# Shaping a minibinder against argininosuccinate lyase

The binder covers a surface of β-strands and adjoining loops on argininosuccinate lyase from Tsuneonella, where aromatic and small nonpolar side chains lie among acidic ones.

Target sequence, possibly a single domain: MRAKLACAPLALALITTPAMAEDWDFVLTNDTGKTVTQVELTPTGQAKWAAQRTEEGVPSEVKNGNDWTVHFDKAEGTCDYDVRLTFADKSTAVWTGLNVCDNAFAEFSYRNGNPVIVVDDD

Starting 88-residue binder: PTTYDVTVRVRDAAGNTLTRRLTITSDSGEVELSPAEALAAVGLRPEDLPEPYRVYAAFRAPGAPQRVYVPTPDGAPFRARPDARPRR

This is the structural model for those sequences.
Amino acid sequence: MRAKLACAPLALALITTPAMAEDWDFVLTNDTGKTVTQVELTPTGQAKWAAQRTEEGVPSEVKNGNDWTVHFDKAEGTCDYDVRLTFADKSTAVWTGLNVCDNAFAEFSYRNGNPVIVVDDD
Amino acid sequence: PTTYDVTVRVRDAAGNTLTRRLTITSDSGEVELSPAEALAAVGLRPEDLPEPYRVYAAFRAPGAPQRVYVPTPDGAPFRARPDARPRR
């Protein structure tokens, strides 16, 4: 008696959950030496730059030494973001690797000419 | 009741920071702290802090968005509530 079981390969459906936006805050402290005029965020590695929401507290710019609350639509389940700053001189720079889930405060600066984010040490 | 992890941060003009944490549980889910109350809650006195300084607060709770408050000129209280949504 020979039973040949034809196992159809189970197609592994790649279930991609829709990215849901969460209303999210953190504080950006500007220690870059330049005036910041725009903040954009992307999940790290995705290059999907989206501008922060225009919110109360910082109407158009953040001078060096000042801060504001960055209000943005965070993708659900995504904690690591890269931040692109646009300055009053129209130049841009990117800071990488901000964990917005673990850190509420982020100081943006340069160390030896390299972008550096200083976060809470709790 | 909602339990918030609250972070109070103080930053002086030279860029020095001090960060303290506390937990606040609210039966209504709403918390309101003035900057002075936030300092007192973490055991800091204004007279012991190098002026000028700024007081910040962050509120985190399961199922709620993270909310972070910067100082205001009039010393407005820091607020957290369960629906933490913009008013639009």
């Amino acid at each position: 008696m020979r039973a040949k079981l034809a196992c159809a390969p189970l197609a592994l459906a790649l279930i991609t959950t829709p990215a849901m936006a969460e209303d999210w805050d953190f504080v950006l402290t500007n220690d870059t030496g330049k005036t910041v005029t725009q903040v954009e965020l992307t999940p790290t590695g995705q290059a999907k730059w989206a501008a922060q929401r225009t919110e109360e507290g910082v109407p158009s710019e953040v001078k060096n030494g000042n801060d504001w609350t960055v209000h943005f639509d965070k993708a659900e389940g995504t904690c690591d973001y890269d931040v692109r700053l646009t300055f009053a001189d129209k130049s841009t720079a990117v800071w990488t690797g901000l964990n917005v889930c673990d850190n509420a405060f982020a100081e943006f600066s340069y160390r030896n000419g390299n972008p550096v984010i200083v976060v809470d040490d709790d | 009741p909602t339990t918030y992890d609250v972070t109070v941060r103080v930053r002086d003009a030279a860029g020095n920071t001090l960060t303290r944490r506390l937990t606040i549980t609210s039966d209504s889910g709403e918390v309101e702290l003035s900057p002075a109350e936030a300092l007192a809650a973490v055991g800091l006195r204004p007279e012991d802090l190098p002026e000028p300084y700024r007081v910040y607060a962050a509120f985190r709770a399961p199922g709620a968005p993270q909310r972070v408050y910067v100082p205001t000129p009039d010393g407005a209280p820091f607020r957290a509530r369960p629906d933490a949504r913009p008013r639009r």

All structures are computed, and binding effects come from a model's assessment of the interface rather than from measurement. Each design mutates the binder, starting from the best design so far, and mutations carry forward only where stated.

## Design 1

Problem: Binder Arg11 forms a salt bridge with target Glu107, Gln66 hydrogen-bonds to the target backbone, and Arg67 makes little contact. What does R11A/Q66R/R67N do?

Solution: It is predicted to diminish binding. No reliable complex emerges, and no single mutation can be blamed.

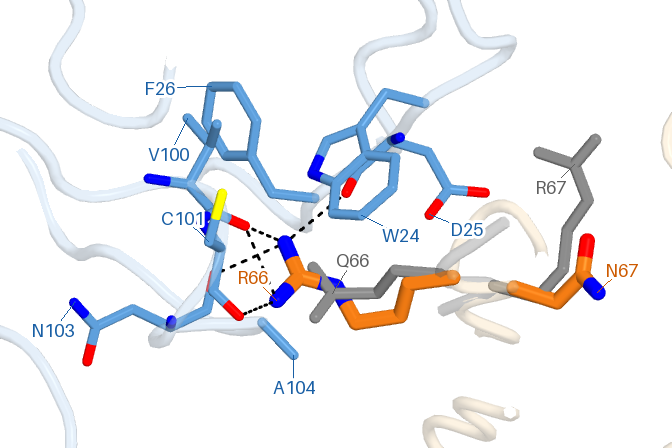
Q66R/R67N near target Trp24 and Asp25, with old side chains gray, new ones orange and target residues blue. Each close-up shows one of several predicted models, with close polar atoms joined by dashes; the description keeps to bonds found in a majority of the models.

## Design 2

Problem: Binder Tyr69, in strand 5, has no consistent target contact. Does Y69L matter?

Solution: Predicted binding is essentially unchanged. Leucine likewise finds no lasting partner.

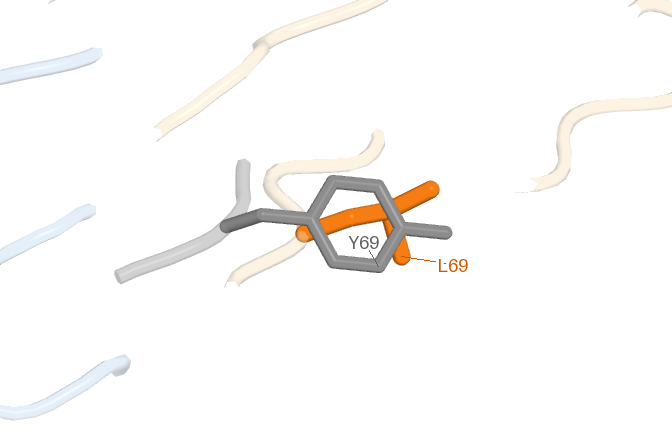
Y69L, with no target residue near enough to draw.

## Design 3

Problem: Binder Arg60, in strand 4, grazes the target's Cy­s101–Ala104 loop. How does R60F fare?

Solution: The designs are about level by the score. Phenylalanine only brushes target Trp24, apparently exchanging one marginal contact for another.

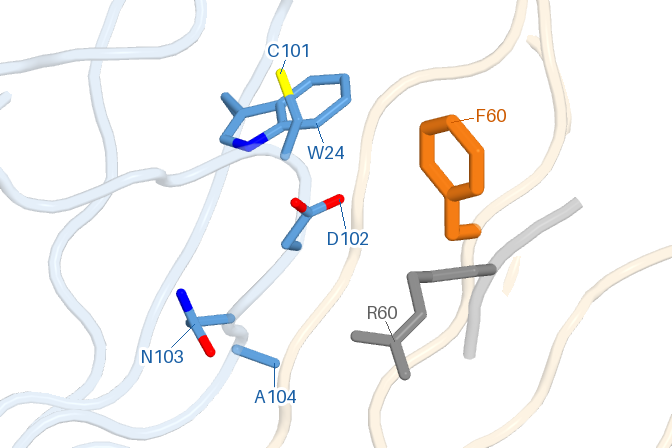
R60F near target Trp24 and Asp102.

## Design 4

Problem: Binder Ala58 rests on target Phe105, Arg67 is peripheral, and Val68 lies against target Asp25, Phe26, Val27, Ala104 and Phe105. What follows from A58M/R67H/V68L?

Solution: The design is inferior by the score. Met58 contacts target Ala104 instead, His67 remains peripheral, and Leu68 leaves target Ala104 and Phe105. The bulkier residues may fit poorly, though their effects are not separated.

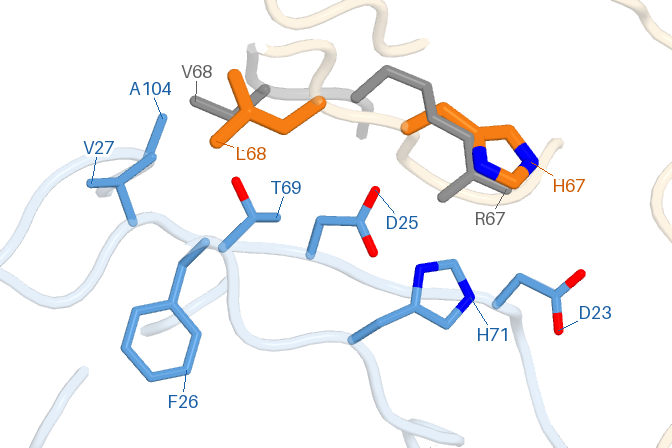
R67H/V68L near target Asp25, Phe26 and Val27.

## Design 5

Problem: Binder Arg9, in strand 1, touches target Phe105 and pairs with target Asp120. What does R9A change?

Solution: The binder is predicted to bind more weakly. Alanine still touches the ring but loses the salt bridge, probably with too little nonpolar surface to compensate.

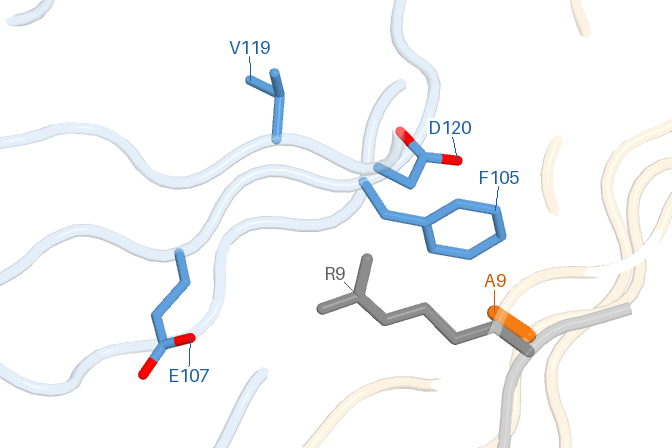
R9A near target Phe105 and Asp120.

## Design 6

Problem: Binder Arg9 and Ala58 both meet target Phe105, while Arg67 skims target Asp23–Asp25. What about R9I/A58Q/R67W?

Solution: It is far inferior by the score. Without a dependable pose, contacts cannot explain why.

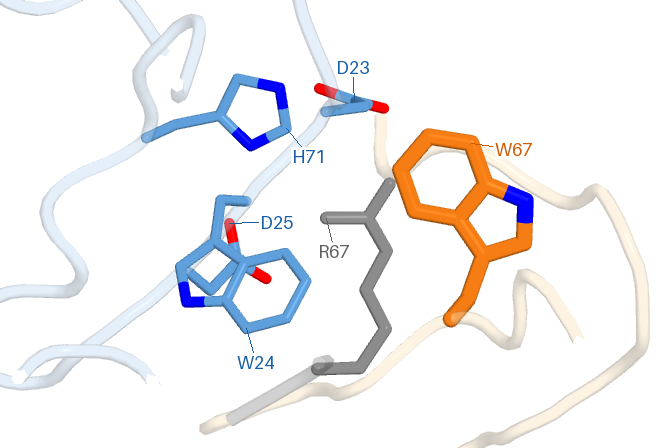
R67W overlaid on the earlier pose, near target Asp23 and His71.

## Design 7

Problem: Binder Thr7 and Arg9 lie against target Phe105, and loop residue Val70 against target Val27 and Trp68. How does T7V/R9M/V70E fare?

Solution: It is predicted to bind much more tightly, and all three mutations carry forward. Val7 and Met9 give target Phe105 nonpolar neighbors. Glu70 hydrogen-bonds to the backbone and side chain of target Thr69, plausibly outweighing repulsion from target Asp67. This design alone cannot divide the credit.

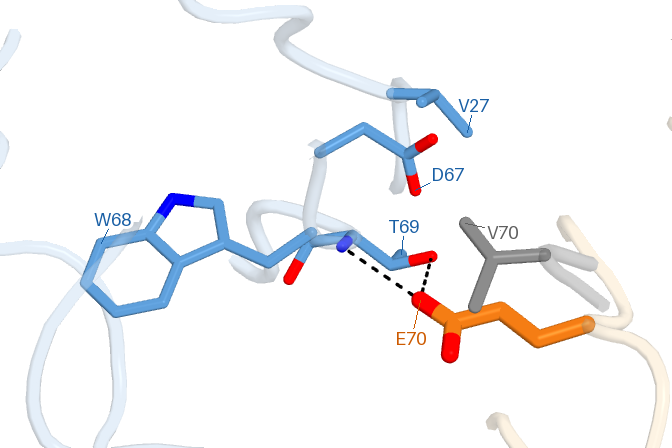
V70E near target Asp67, Trp68 and Thr69.

## Design 8

Problem: Binder loop residues Glu51, Pro71 and Asp74 lack persistent target contacts. What does E51D/P71Q/D74E do?

Solution: Predicted binding hardly moves. The replacements also stay unengaged, although binder Glu70 loses its hydrogen bonds to target Thr69.

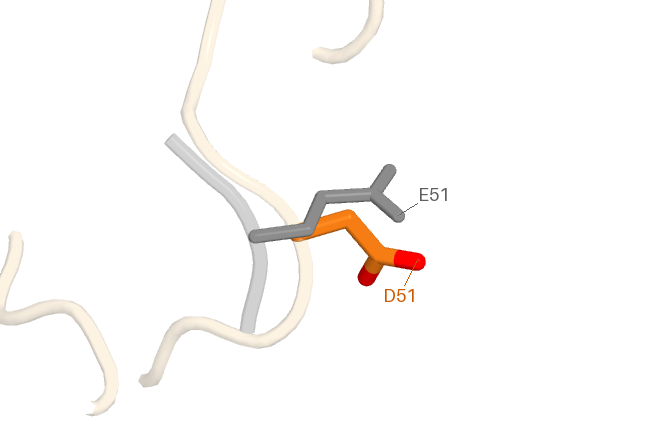
E51D, with no target residue within drawing range.

## Design 9

Problem: The binder's terminal Arg88 just reaches target Glu56. What is the effect of R88Q?

Solution: The design is superior by the score and becomes the best design so far. Gln88 has no stable target partner, so contacts leave the gain unexplained.

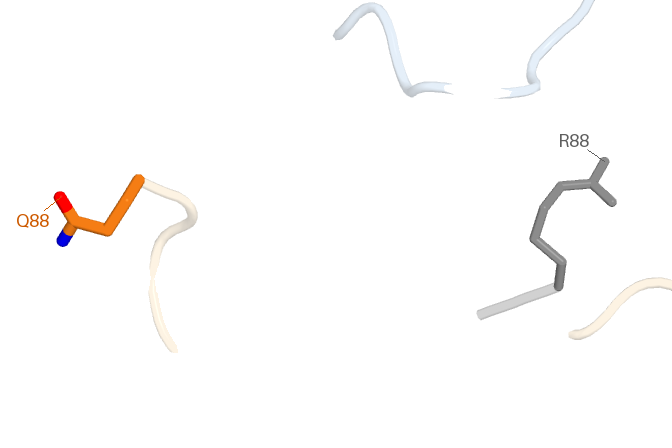
R88Q, with the old binder overlaid on the new pose and no target residue nearby.

## Design 10

Problem: Binder loop residue Gln66 sits against target Trp24 and Ala104, bonding to the backbone of target Asp25 through both its backbone and side chain. How does Q66K compare?

Solution: It is predicted to diminish binding sharply. Lysine keeps the packing and backbone pairing, but its side chain trades target Asp25 for Val100. Glutamine's amide both donates and accepts hydrogen bonds, which may suit this site better than a pure donor.

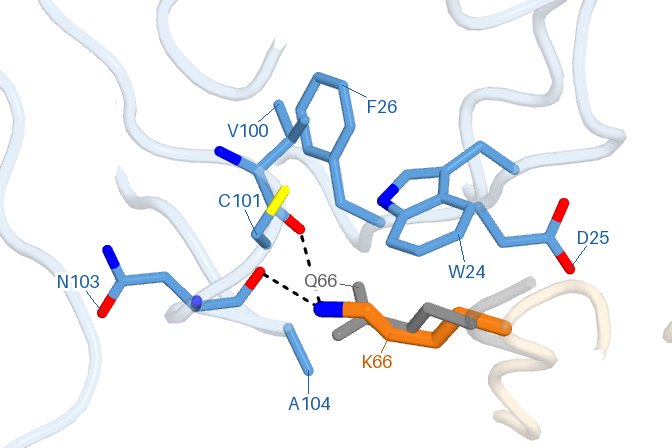
Q66K near target Asp25, Val100 and Asn103.

## Design 11

Problem: Binder Glu70 hydrogen-bonds to target Thr69, close to the target's acidic Asp67. What does E70Y do?

Solution: Much weaker binding is predicted. Tyrosine bonds to target Asp67 and leans on Trp68, apparently a poor exchange for engaging Thr69.

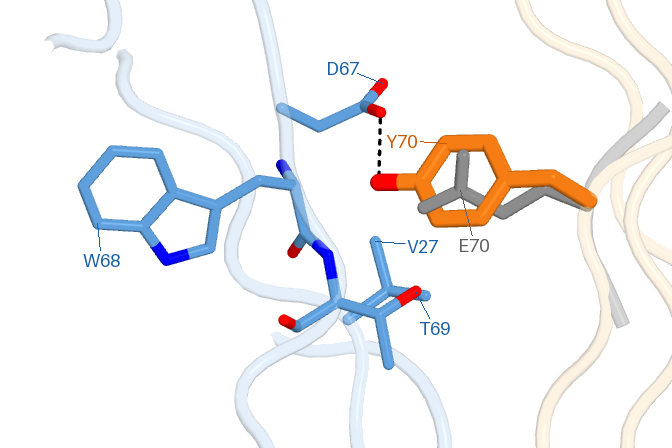
E70Y near target Asp67, Trp68 and Thr69.

## Design 12

Problem: Binder Leu49 and Asp74 have no regular target partners, whereas Gln66 bonds to target Asp25 and Asn103. What follows from L49F/Q66R/D74E?

Solution: By the score, it is greatly inferior. Arg66 makes side-chain hydrogen bonds but loses the backbone pairing with target Asp25. It is the likeliest cause, though not isolated, since the other replacements remain unengaged.

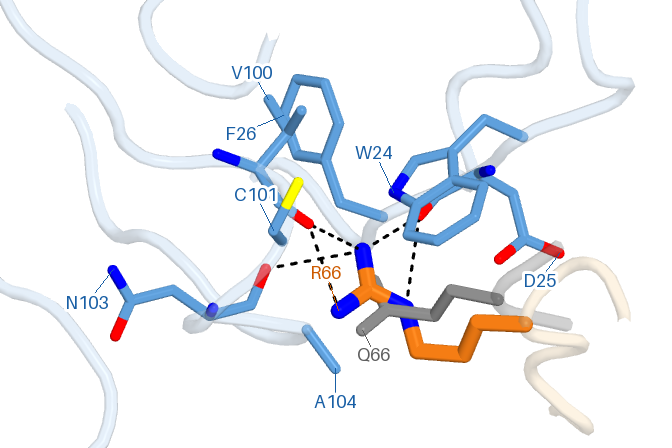
Q66R near target Trp24, Asp25 and Asn103.

## Design 13

Problem: E70V returns binder Glu70, the partner of target Thr69, to its starting identity. What happens?

Solution: The design is predicted to bind far more weakly. Valine again touches target Val27 and Trp68, but its side chain cannot hydrogen-bond. This supports a role for Glu70 in Design 7, although Design 8 cautions against crediting its hydrogen bonds alone.

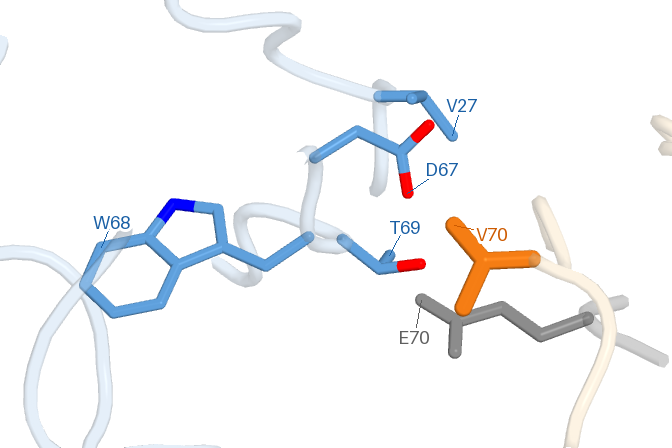
E70V near target Val27, Trp68 and Thr69.

## Design 14

Problem: Binder Thr17, in strand 2, lightly contacts target Asp120. How does T17K fare?

Solution: It is predicted to boost binding and is kept. Lysine forms salt bridges with target Glu107 and Asp120. Its reach and charge probably outweigh losses elsewhere, including binder Tyr56's contacts with target Asp67.

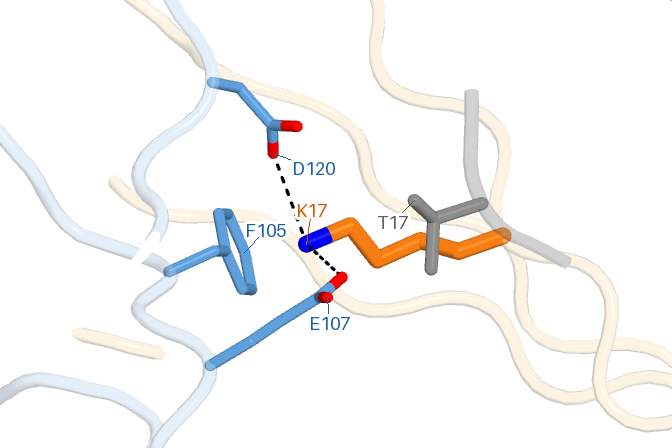
T17K near target Glu107 and Asp120.

## Design 15

Problem: Binder Arg60 skirts the target loop around Asp102. What does R60L do?

Solution: The result is far inferior by the score. Leucine presses against target Asp102, and binder Pro65 loses target Trp24. Since phenylalanine was tolerated earlier, nonpolar contact with an acid may matter more than the lost charge.

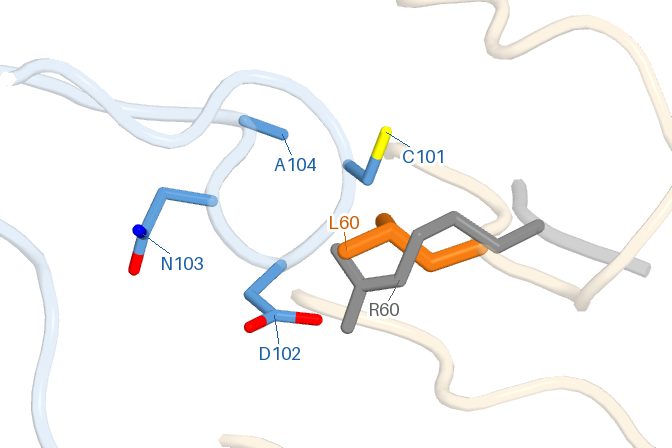
R60L near target Asp102 and Asn103.

## Design 16

Problem: Binder Val68, in strand 5, makes a backbone hydrogen bond to target Asp25 and nestles against target Phe26, Val27 and Thr69. What about V68K?

Solution: It is predicted to diminish binding greatly. The pose shifts, lysine scarcely reaches target Asp25, and binder Gln66 loses its bonds there. A long, charged side chain seems unable to fit.

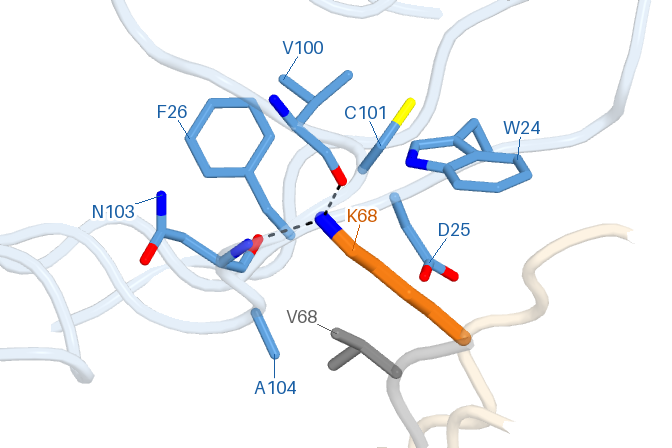
V68K near target Asp25 and Phe26, with the old binder overlaid on the new pose.

## Design 17

Problem: Binder Gln66 combines backbone hydrogen bonding with packing against target Trp24 and Ala104. How does Q66F compare?

Solution: This binder is predicted to bind much more weakly. Phenylalanine touches target Asp102 and Ala104 but loses the hydrogen bonds, suggesting that packing cannot replace them.

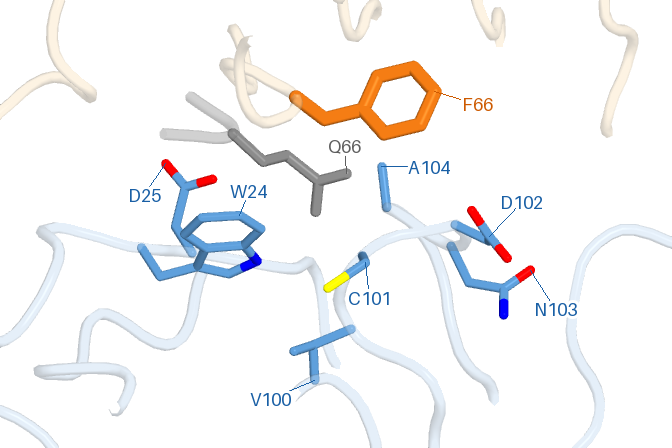
Q66F near target Asp25, Asp102 and Ala104.

## What this target wants

The best design overall is Design 14, carrying T7V/R9M/T17K/V70E/R88Q. It has a confidently modelled interface and is predicted to bind far more tightly than the start.

Final sequence: PTTYDVVVMVRDAAGNKLTRRLTITSDSGEVELSPAEALAAVGLRPEDLPEPYRVYAAFRAPGAPQRVYEPTPDGAPFRARPDARPRQ

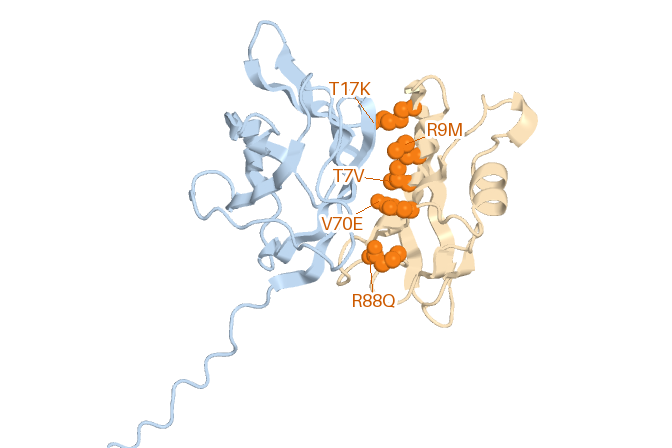
The final complex, with the target pale blue, the binder pale orange and mutated side chains as orange spheres.

The predictions favor glutamine at binder position 66, where every modelled replacement lost part or all of its hydrogen bonding to target Asp25. They also favor compact valine at 68, against target Phe26 and Val27, and glutamate at 70, facing target Thr69.

Binder Val7, Met9, Tyr56 and Ala58 supply nonpolar surface around target Phe105. Positive side chains meet the surrounding acids: binder Lys17 pairs with target Glu107 and Asp120, binder Arg11 and Arg54 with target Asp67, and binder Arg85 with target Asp23. Glutamine is preferred to arginine at binder position 88, for no evident structural reason.

In the binder, the predictions argue against lysine or phenylalanine at 66 (and probably arginine), lysine at 68, valine or tyrosine at 70, leucine at 60 and alanine at 9.